The target is a DUF985 domain-containing protein from Actinomycetota.

Target sequence: MIEKEKTAEEISELLGLEPLPFEGGMWTQTLKDANSTAIYYLLSENDFSAMHKLESDEVYHYYAGAPAQMLLLSPDGGIDQPVLGSDLDSGQRPQVIVESGVWQGSSTMGKWTLLGTTMSPPYSQDFFKLGDREELVKGWPDADKKIQELTREDISG

Starting binder sequence: SKLEKYLKKFGFTLKQFRKDIKYFAYIVLGKNSSDMSLEEFIELFMKLFKKFNEDFFGVEGFGGISEEEFKKLLKEQIEEIEEEEKEQQ

Modelled complex:
């Protein structure tokens, strides 16, 4: 029996996902304790995870849907673009670790990608920074086009 | 400004906050024929931002300002955005 393909909206309703301020995507927190947090995270074709930095390690877990293209910008100037997904032969991986201090962003390569993320240790308000397009392009000029795709356009009046 | 100082504590600029407002409006207003009022939009944004602060950052409420002050600042930004959009017509 062929399983019906769900829409991003249907998945969000079933899992109780809500818009994530600033970063984007749809999310809900499923675990928070003294040691770690876990969330569901959904990217759709009209959305992306805006470039941001955390001061904790974050592990991405692919669950379903299209693969997700990531952009990772390391403090030493390194650029990496892993793909979260299940096609191991093409180089996709269902798990990607983003180390503390690495700038990260992602987008689905199809209609939607359902992910989970875990963090250890848990968040605090001093641990998050949303990326500024101009600063990131200055720091990693070889990734300028991808940075522009994963940052929100500045508003001019 | 007071809002800029507040946002900077969480790693955000005012420009990023305004983009988030526009983006949120796109996902809740532009994708359906909902009869959502401005008051309902503000309350939904407030709810989501409070949950974000509490769950994501682990802070109580709005993290250093009152709900009423945050609501006032949010309304001011929405009004400014709406005025800018009218001037572009």
């Amino acid at each position: 029996m062929i399983e019906k393909e769900k829409t991003a909206e249907e998945i969000s309703e079933l899992l109780g996902l809500e818009p994530l301020p600033f970063e984007g995507g749809m999310w809900t927190q499923t675990l928070k304790d003294a040691n770690s947090t876990a969330i569901y995270y959904l990217l759709s074709e009209n959305d992306f995870s805006a470039m941001h930095k955390l001061e904790s390690d974050e592990v991405y877990h692919y669950y379903a849907g299209a693969p997700a293209q990531m952009l990772l910008l390391s403090p030493d100037g390194g650029i990496d673009q892993p793909v979260l997904g299940s096609d191991l032969d093409s180089g996709q991986r269902p798990q990607v670790i983003v180390e503390s201090g690495v700038w990260q962003g992602s987008s689905t390569m199809g209609k939607w990608t359902l992910l989970g993320t875990t963090m250890s240790p848990p968040y605090s308000q001093d641990f998050f920074k949303l990326g500024d397009r101009e600063e990131l392009v200055k720091g990693w000029p070889d990734a300028d086009k991808k940075i522009q795709e994963l940052t929100r356009e500045d508003i001019s009046g | 400004s007071k809002l800029e100082k507040y946002l900077k504590k969480f790693g955000f600029t005012l420009k990023q906050f305004r983009k988030d407002i526009k983006y949120f409006a796109y996902i809740v207003l532009g994708k359906n024929s909902s009869d959502m009022s401005l008051e309902e939009f503000i309350e939904l944004f407030m709810k989501l931002f409070k949950k974000f602060n509490e769950d994501f950052f682990g802070v109580e409420g709005f993290g250093g300002i009152s709900e009423e002050e945050f609501k006032k600042l949010l309304k001011e930004q929405i009004e400014e955005i709406e005025e800018e959009e009218k001037e572009q017509q």

Every structure and outcome here is computed rather than measured, so each verdict on binding is a prediction drawn from a modelled interface.

What happens when the binder takes the change Asp55→Trp in helix 3?

Prediction: The modelled interface improves, and this variant becomes the baseline. Aspartate touches the target's Trp27 and makes backbone hydrogen bonds to Gln29 and Lys32. Tryptophan gives up those bonds but lies against the same residues and reaches Thr37, Ile39 and Met119. A broad ring probably suits this largely nonpolar patch better than a short, charged side chain.

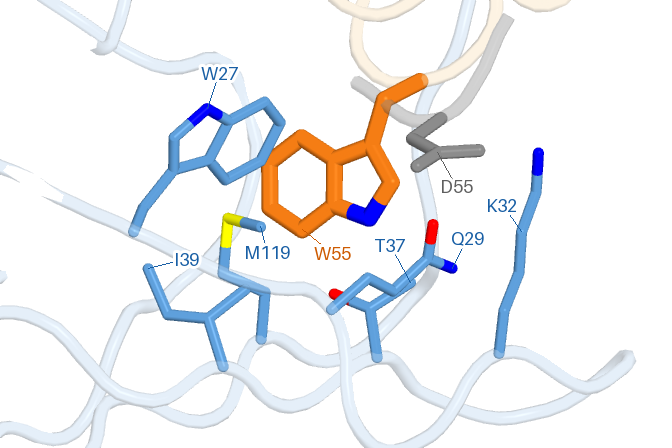
Asp55→Trp, with the old side chain gray, the new one orange, and target residues Trp27, Gln29, Lys32, Thr37, Ile39 and Met119 blue. In every panel, a dashed line is a polar contact in that particular model; some don't hold up in repeat predictions, and the text doesn't count them.

How does Tyr23→Glu/Leu48→Ala, in helices 2 and 3, fare?

Prediction: The modelled interface deteriorates, so the baseline stays. Glutamate forms a salt bridge with the target's Arg152 but loses tyrosine's hydrogen bond to Asp47 and its contact with Gly24. Alanine hardly reaches the target, whereas leucine rests on its Glu18 and Pro19. Either shortened side chain could be responsible.

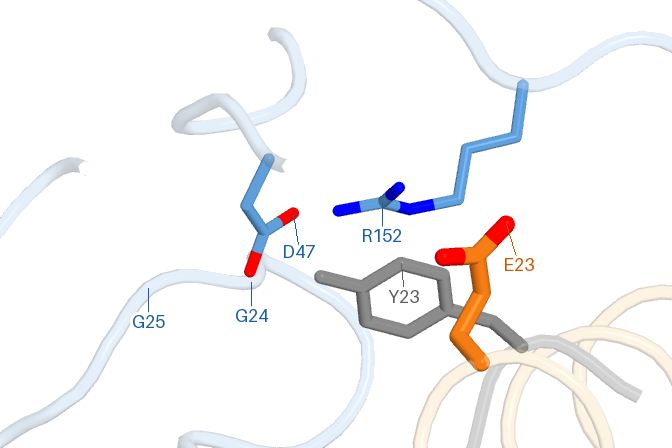
Tyr23→Glu beside the target's Gly24, Gly25, Asp47 and Arg152.

What does Asn53→Leu/Phe56→Arg do in helix 3?

Prediction: The pair improves the modelled interface, and both changes are carried forward. Like phenylalanine, arginine lies against the target's Leu54 and Phe128, but it adds salt bridges to Glu23 and Glu58, a hydrogen bond to His52 and a backbone bond with Ser124. Binder position 53 makes no lasting target contact either way. Charge pairing is the likelier explanation, though this variant does not separate the changes.

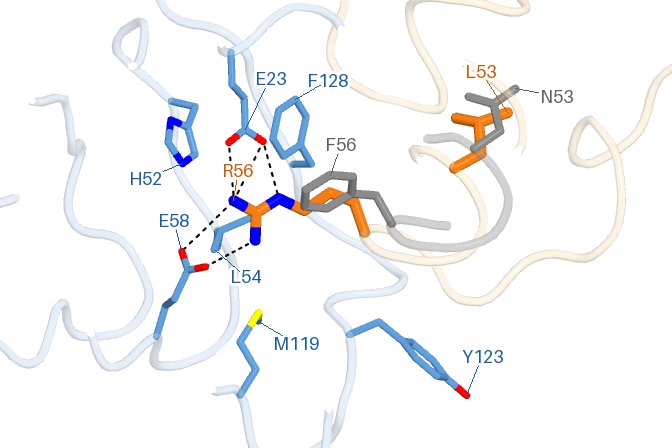
Asn53→Leu/Phe56→Arg with target residues including Glu23, His52, Leu54, Glu58 and Phe128.

What follows from Lys19→Asn in helix 2?

Prediction: The modelled interface improves, and Asn19 joins the baseline. Lysine runs along the target's Arg152, Glu153 and Asp154 and bonds to the Arg152 backbone, while asparagine only grazes this loop. The binder's Lys15 gains a salt bridge with the target's Glu153, which may help, but the contacts do not clearly explain the gain.

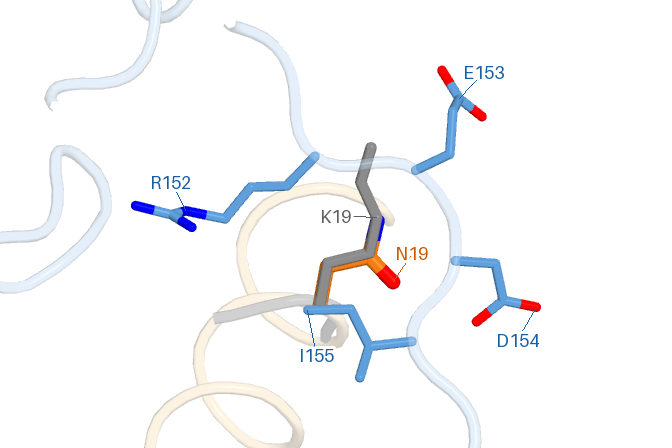
Lys19→Asn next to the target's Arg152, Glu153, Asp154 and Ile155.

How does the interface respond to Arg56→Lys?

Prediction: It deteriorates in the model, and arginine stays. Lysine keeps the salt bridge to the target's Glu23 and the packing against Leu54 and Phe128, but loses the links to Glu58, His52 and Ser124. Positive charge alone seems insufficient: arginine's longer reach and flat, branched tip can serve several partners at once.

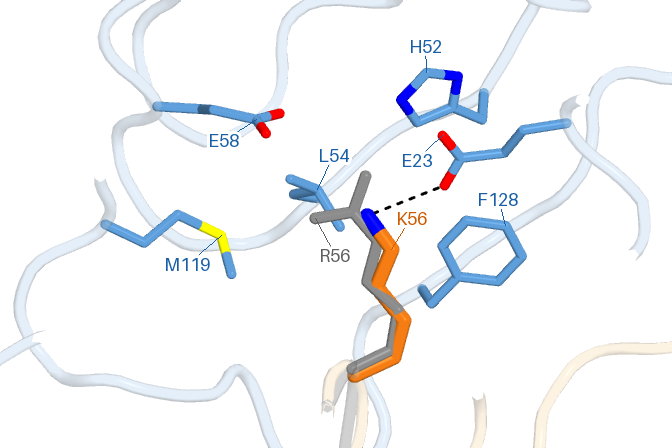
Arg56→Lys among the target's Glu23, His52, Leu54, Glu58, Met119 and Phe128.

What is the effect of Phe10→Tyr in helix 1?

Prediction: The modelled interface is essentially unchanged, and the baseline keeps Phe10. Either ring only brushes the target's Phe128, so the added hydroxyl appears to have little to engage.

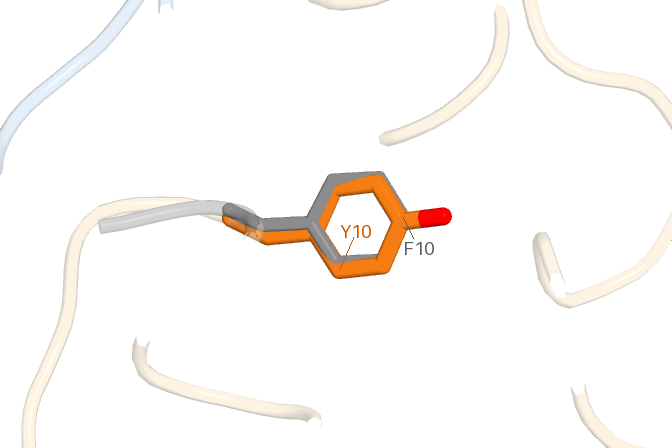
Phe10→Tyr, with no target residue near enough to be drawn.

How does Tyr23→Arg/Trp55→Tyr compare with the baseline?

Prediction: The modelled interface holds about level, and neither change is kept. The binder's Arg23 forms a salt bridge with the target's Asp47 and bonds to the Leu20 backbone, but sits near the like charge of Arg152. Tyrosine at binder position 55 covers the target's Leu20, Trp27 and Ile39, as tryptophan now does. Another aromatic ring seems acceptable there, although opposing effects could be cancelling.

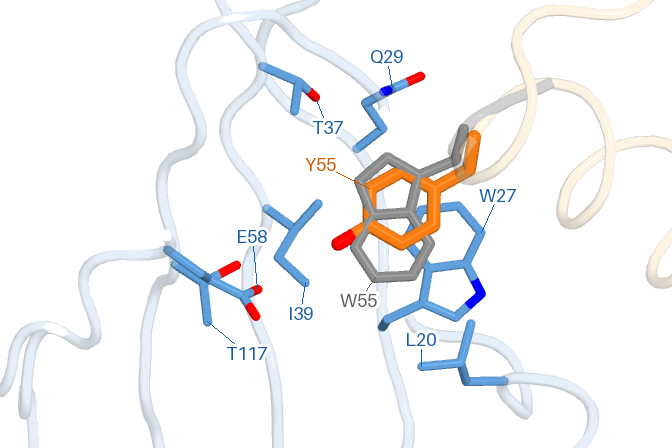
Trp55→Tyr with target residues including Leu20, Trp27 and Ile39.

What comes of Phe52→Trp in helix 3?

Prediction: There is little difference in the modelled interface, so Phe52 remains. Tryptophan stays against the target's Pro21, Phe22 and Phe128 and adds a hydrogen bond to Glu23, but leaves Leu20. The binder's Arg56 also loses its salt bridge to the target's Glu58, so gains and losses plausibly balance.

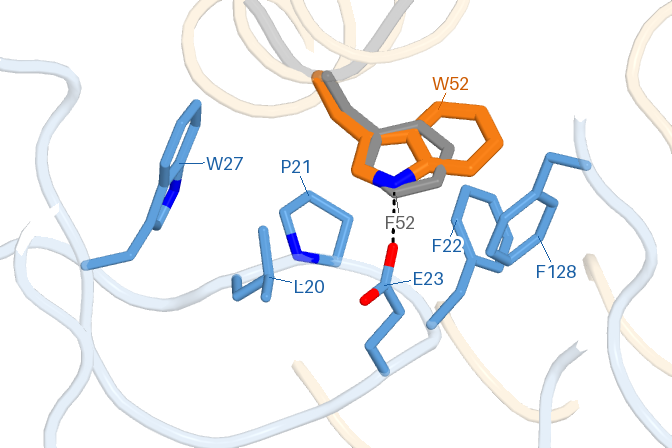
Phe52→Trp amid the target's Leu20, Pro21, Phe22, Glu23, Trp27 and Phe128.

Where does Gln16→Ile/Arg56→Pro, in helices 2 and 3, lead?

Prediction: The modelled interface deteriorates sharply, and the variant is dropped. The binder cannot be placed reliably, so its new contacts are unknown. Isoleucine's side chain cannot reproduce glutamine's hydrogen bond to the backbone of the target's Leu130. Proline lacks arginine's charge and may also distort the helix.

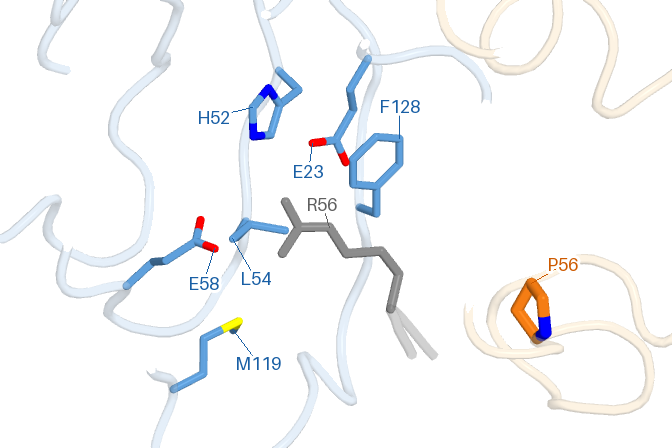
Arg56→Pro, laid onto the baseline's pose, near target residues including Glu23, His52 and Glu58.

What about Asp20→Pro/Arg56→Ala, in those same helices?

Prediction: A large deterioration in the modelled interface leaves the baseline in place. Proline still touches the target's Phe22 but loses aspartate's hydrogen bond to that backbone and its contact with Pro21. Alanine gives up arginine's links to the target's Glu23, Glu58 and His52. Both losses may matter, as may strain from a proline in helix 2.

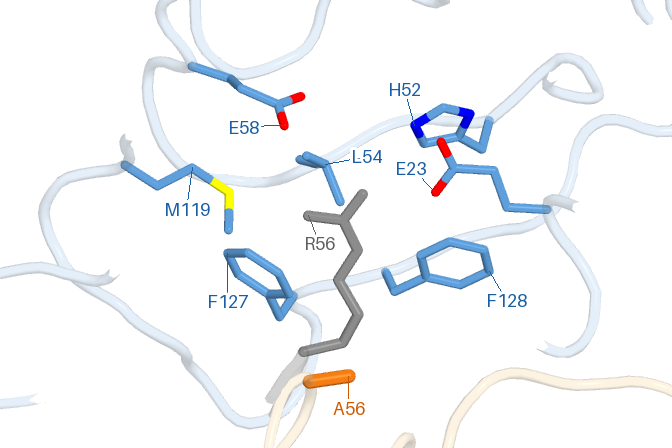
Arg56→Ala with target residues including Glu23, His52, Glu58, Phe127 and Phe128.

How does Gly11→Glu/Gln16→Trp, in the loop before helix 2 and in the helix itself, turn out?

Prediction: The modelled interface deteriorates severely, and both changes are discarded. No dependable arrangement of the complex emerges. In the baseline, glycine skims the target from Phe128 to Leu130, and glutamine bonds to the Leu130 backbone. Bulkier residues may crowd this close approach, but neither change can be singled out.

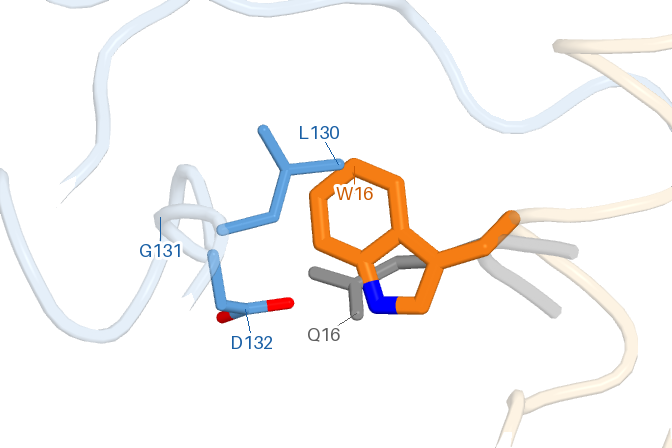
Gln16→Trp beside the target's Leu130, Gly131 and Asp132.

What does Phe52→Tyr bring?

Prediction: The modelled interface stays much the same, as does the baseline's choice of phenylalanine. Tyrosine keeps contact with the target from Leu20 to Glu23 and hydrogen-bonds to Glu23, but loses Phe128. As with tryptophan, the extra polar bond brings no evident advantage, suggesting that the ring does most of the work.

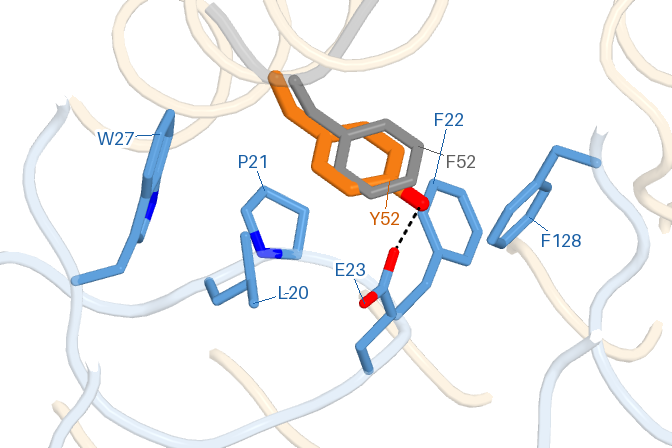
Phe52→Tyr among the target's Leu20, Pro21, Phe22, Glu23, Trp27 and Phe128.

What happens with Tyr23→Trp?

Prediction: This leaves the modelled interface roughly as it is, and Tyr23 is retained. Tryptophan leans on the target's Arg152 and Ile155 but loses Gly24 and the hydrogen bond to Asp47. That bond therefore looks dispensable, at least when a large ring maintains the packing.

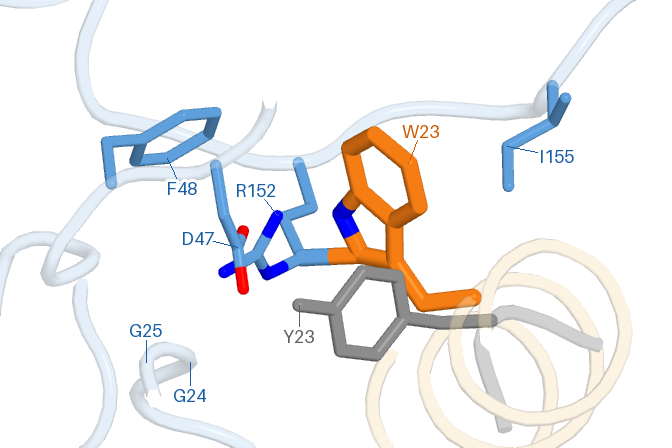
Tyr23→Trp with target residues including Gly24, Asp47, Arg152 and Ile155.

How does Phe12→Met/Arg56→Gln, in the loop and helix 3, perform?

Prediction: The modelled interface deteriorates, and the pair is set aside. Methionine keeps phenylalanine's contact with the target's Phe22 but not with Phe128 or Leu130. Glutamine touches only the target's Phe128 and, being neutral, cannot form salt bridges. Given the lysine result, losing arginine probably contributes, though methionine may too.

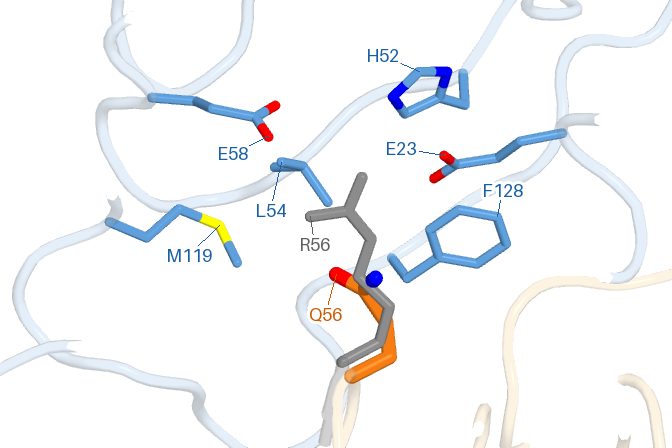
Arg56→Gln near the target's Glu23, His52, Leu54, Glu58, Met119 and Phe128.

What results from Phe12→Leu/Phe45→Tyr, also in the loop and helix 3?

Prediction: The modelled interface improves, and both changes enter the baseline. Leucine rests on the target's Phe22 and Leu130 while releasing Phe128, and the binder's Gly11 gains a backbone hydrogen bond with that same Leu130. Tyrosine lightly meets the target's Phe22, where its predecessor has no persistent contact. The loop may settle more comfortably, but the Gly11 bond also appears in variants that do not improve, and the credit cannot be divided.

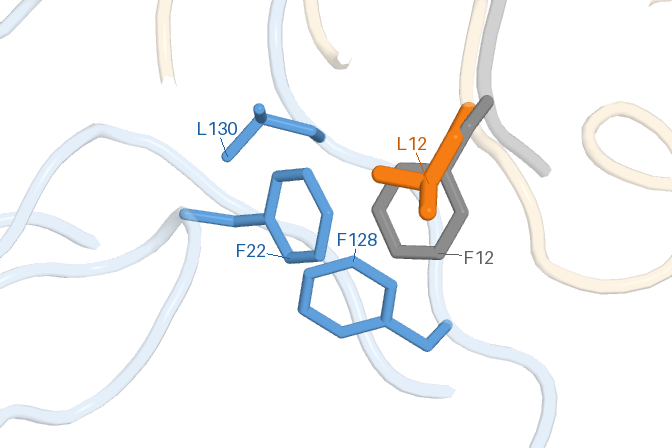
Phe12→Leu beside the target's Phe22, Phe128 and Leu130.

What does Tyr26→Arg do in helix 2?

Prediction: The modelled interface is about the same, so Tyr26 stays. Tyrosine makes no sustained contact, whereas arginine reaches the target's Ile155. That added touch near the end of the target chain apparently counts for little.

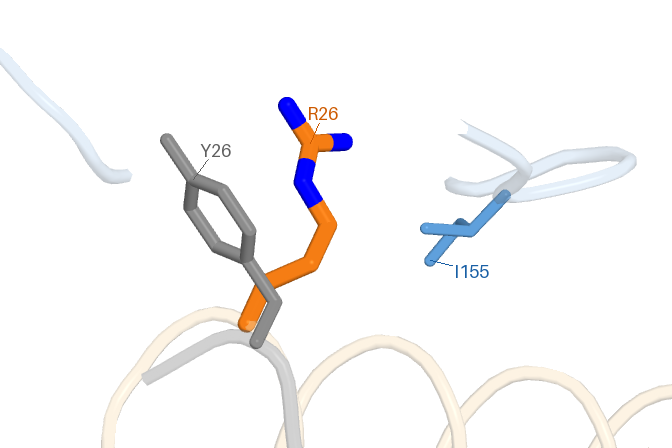
Tyr26→Arg next to the target's Ile155.

How does Leu48→Arg/Trp55→Met in helix 3 fare?

Prediction: The modelled interface deteriorates greatly, and the baseline stands. Arginine keeps leucine's contact with the target's Pro21 but loses Glu18 and Pro19. Methionine meets the target's Leu20 and Trp27 but no longer Ile39. The binder's Arg56 also parts from the target's His52 and Glu58, suggesting that altered packing along this helix unsettles its polar contacts too.

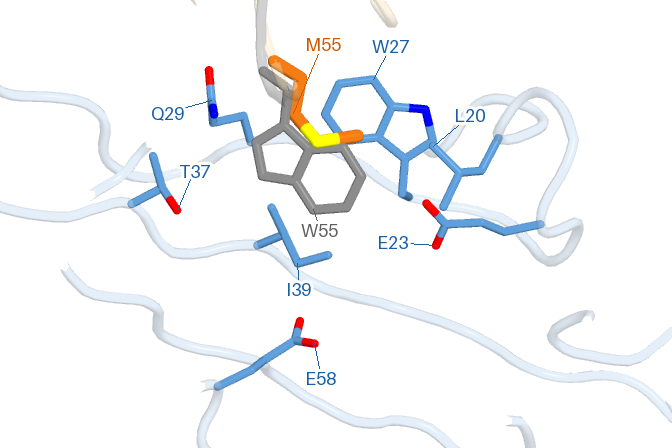
Trp55→Met with target residues including Leu20, Trp27, Ile39 and Glu58.

The best design overall carries Phe12→Leu/Lys19→Asn/Phe45→Tyr/Asn53→Leu/Asp55→Trp/Phe56→Arg. Its interface is modelled with confidence and is predicted to be far better than the starting one.

Final binder sequence: SKLEKYLKKFGLTLKQFRNDIKYFAYIVLGKNSSDMSLEEFIELYMKLFKKFLEWRFGVEGFGGISEEEFKKLLKEQIEEIEEEEKEQQ

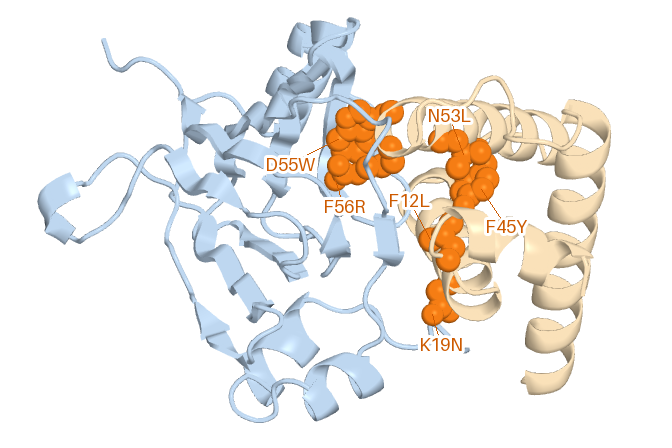
The whole final complex, with the target pale blue, the binder pale orange, and side chains that differ from the start as orange spheres.

Against this target, the predictions favor a binder anchored through helix 3. Position 56 does best with arginine, which joins the target's Glu23, Glu58 and His52 as lysine does not. Position 55 favors a broad aromatic ring over the target's Leu20, Trp27 and Ile39. Position 52 accepts phenylalanine, tyrosine or tryptophan against the target's Pro21 and Phe22. Leucine at 48 seems worth keeping, though it is replaced only in paired changes.

In the binder's loop and helix 2, the favored design has Gly11, Leu12 and Gln16 against the target's Leu130, and Asp20 bonded to the backbone of the target's Phe22, again on evidence from paired changes. Binder position 23 takes tyrosine or tryptophan, and 19 prefers asparagine to lysine. The changes tried at 10 and 26 offer little.

The predictions argue against replacing the binder's Arg56. Less certainly, they discourage proline in the contacting helices, bulky additions at 11 and 16, and giving up packing at 23, 48 or 55. A new hydrogen bond or salt bridge seems most useful when the surrounding packing survives.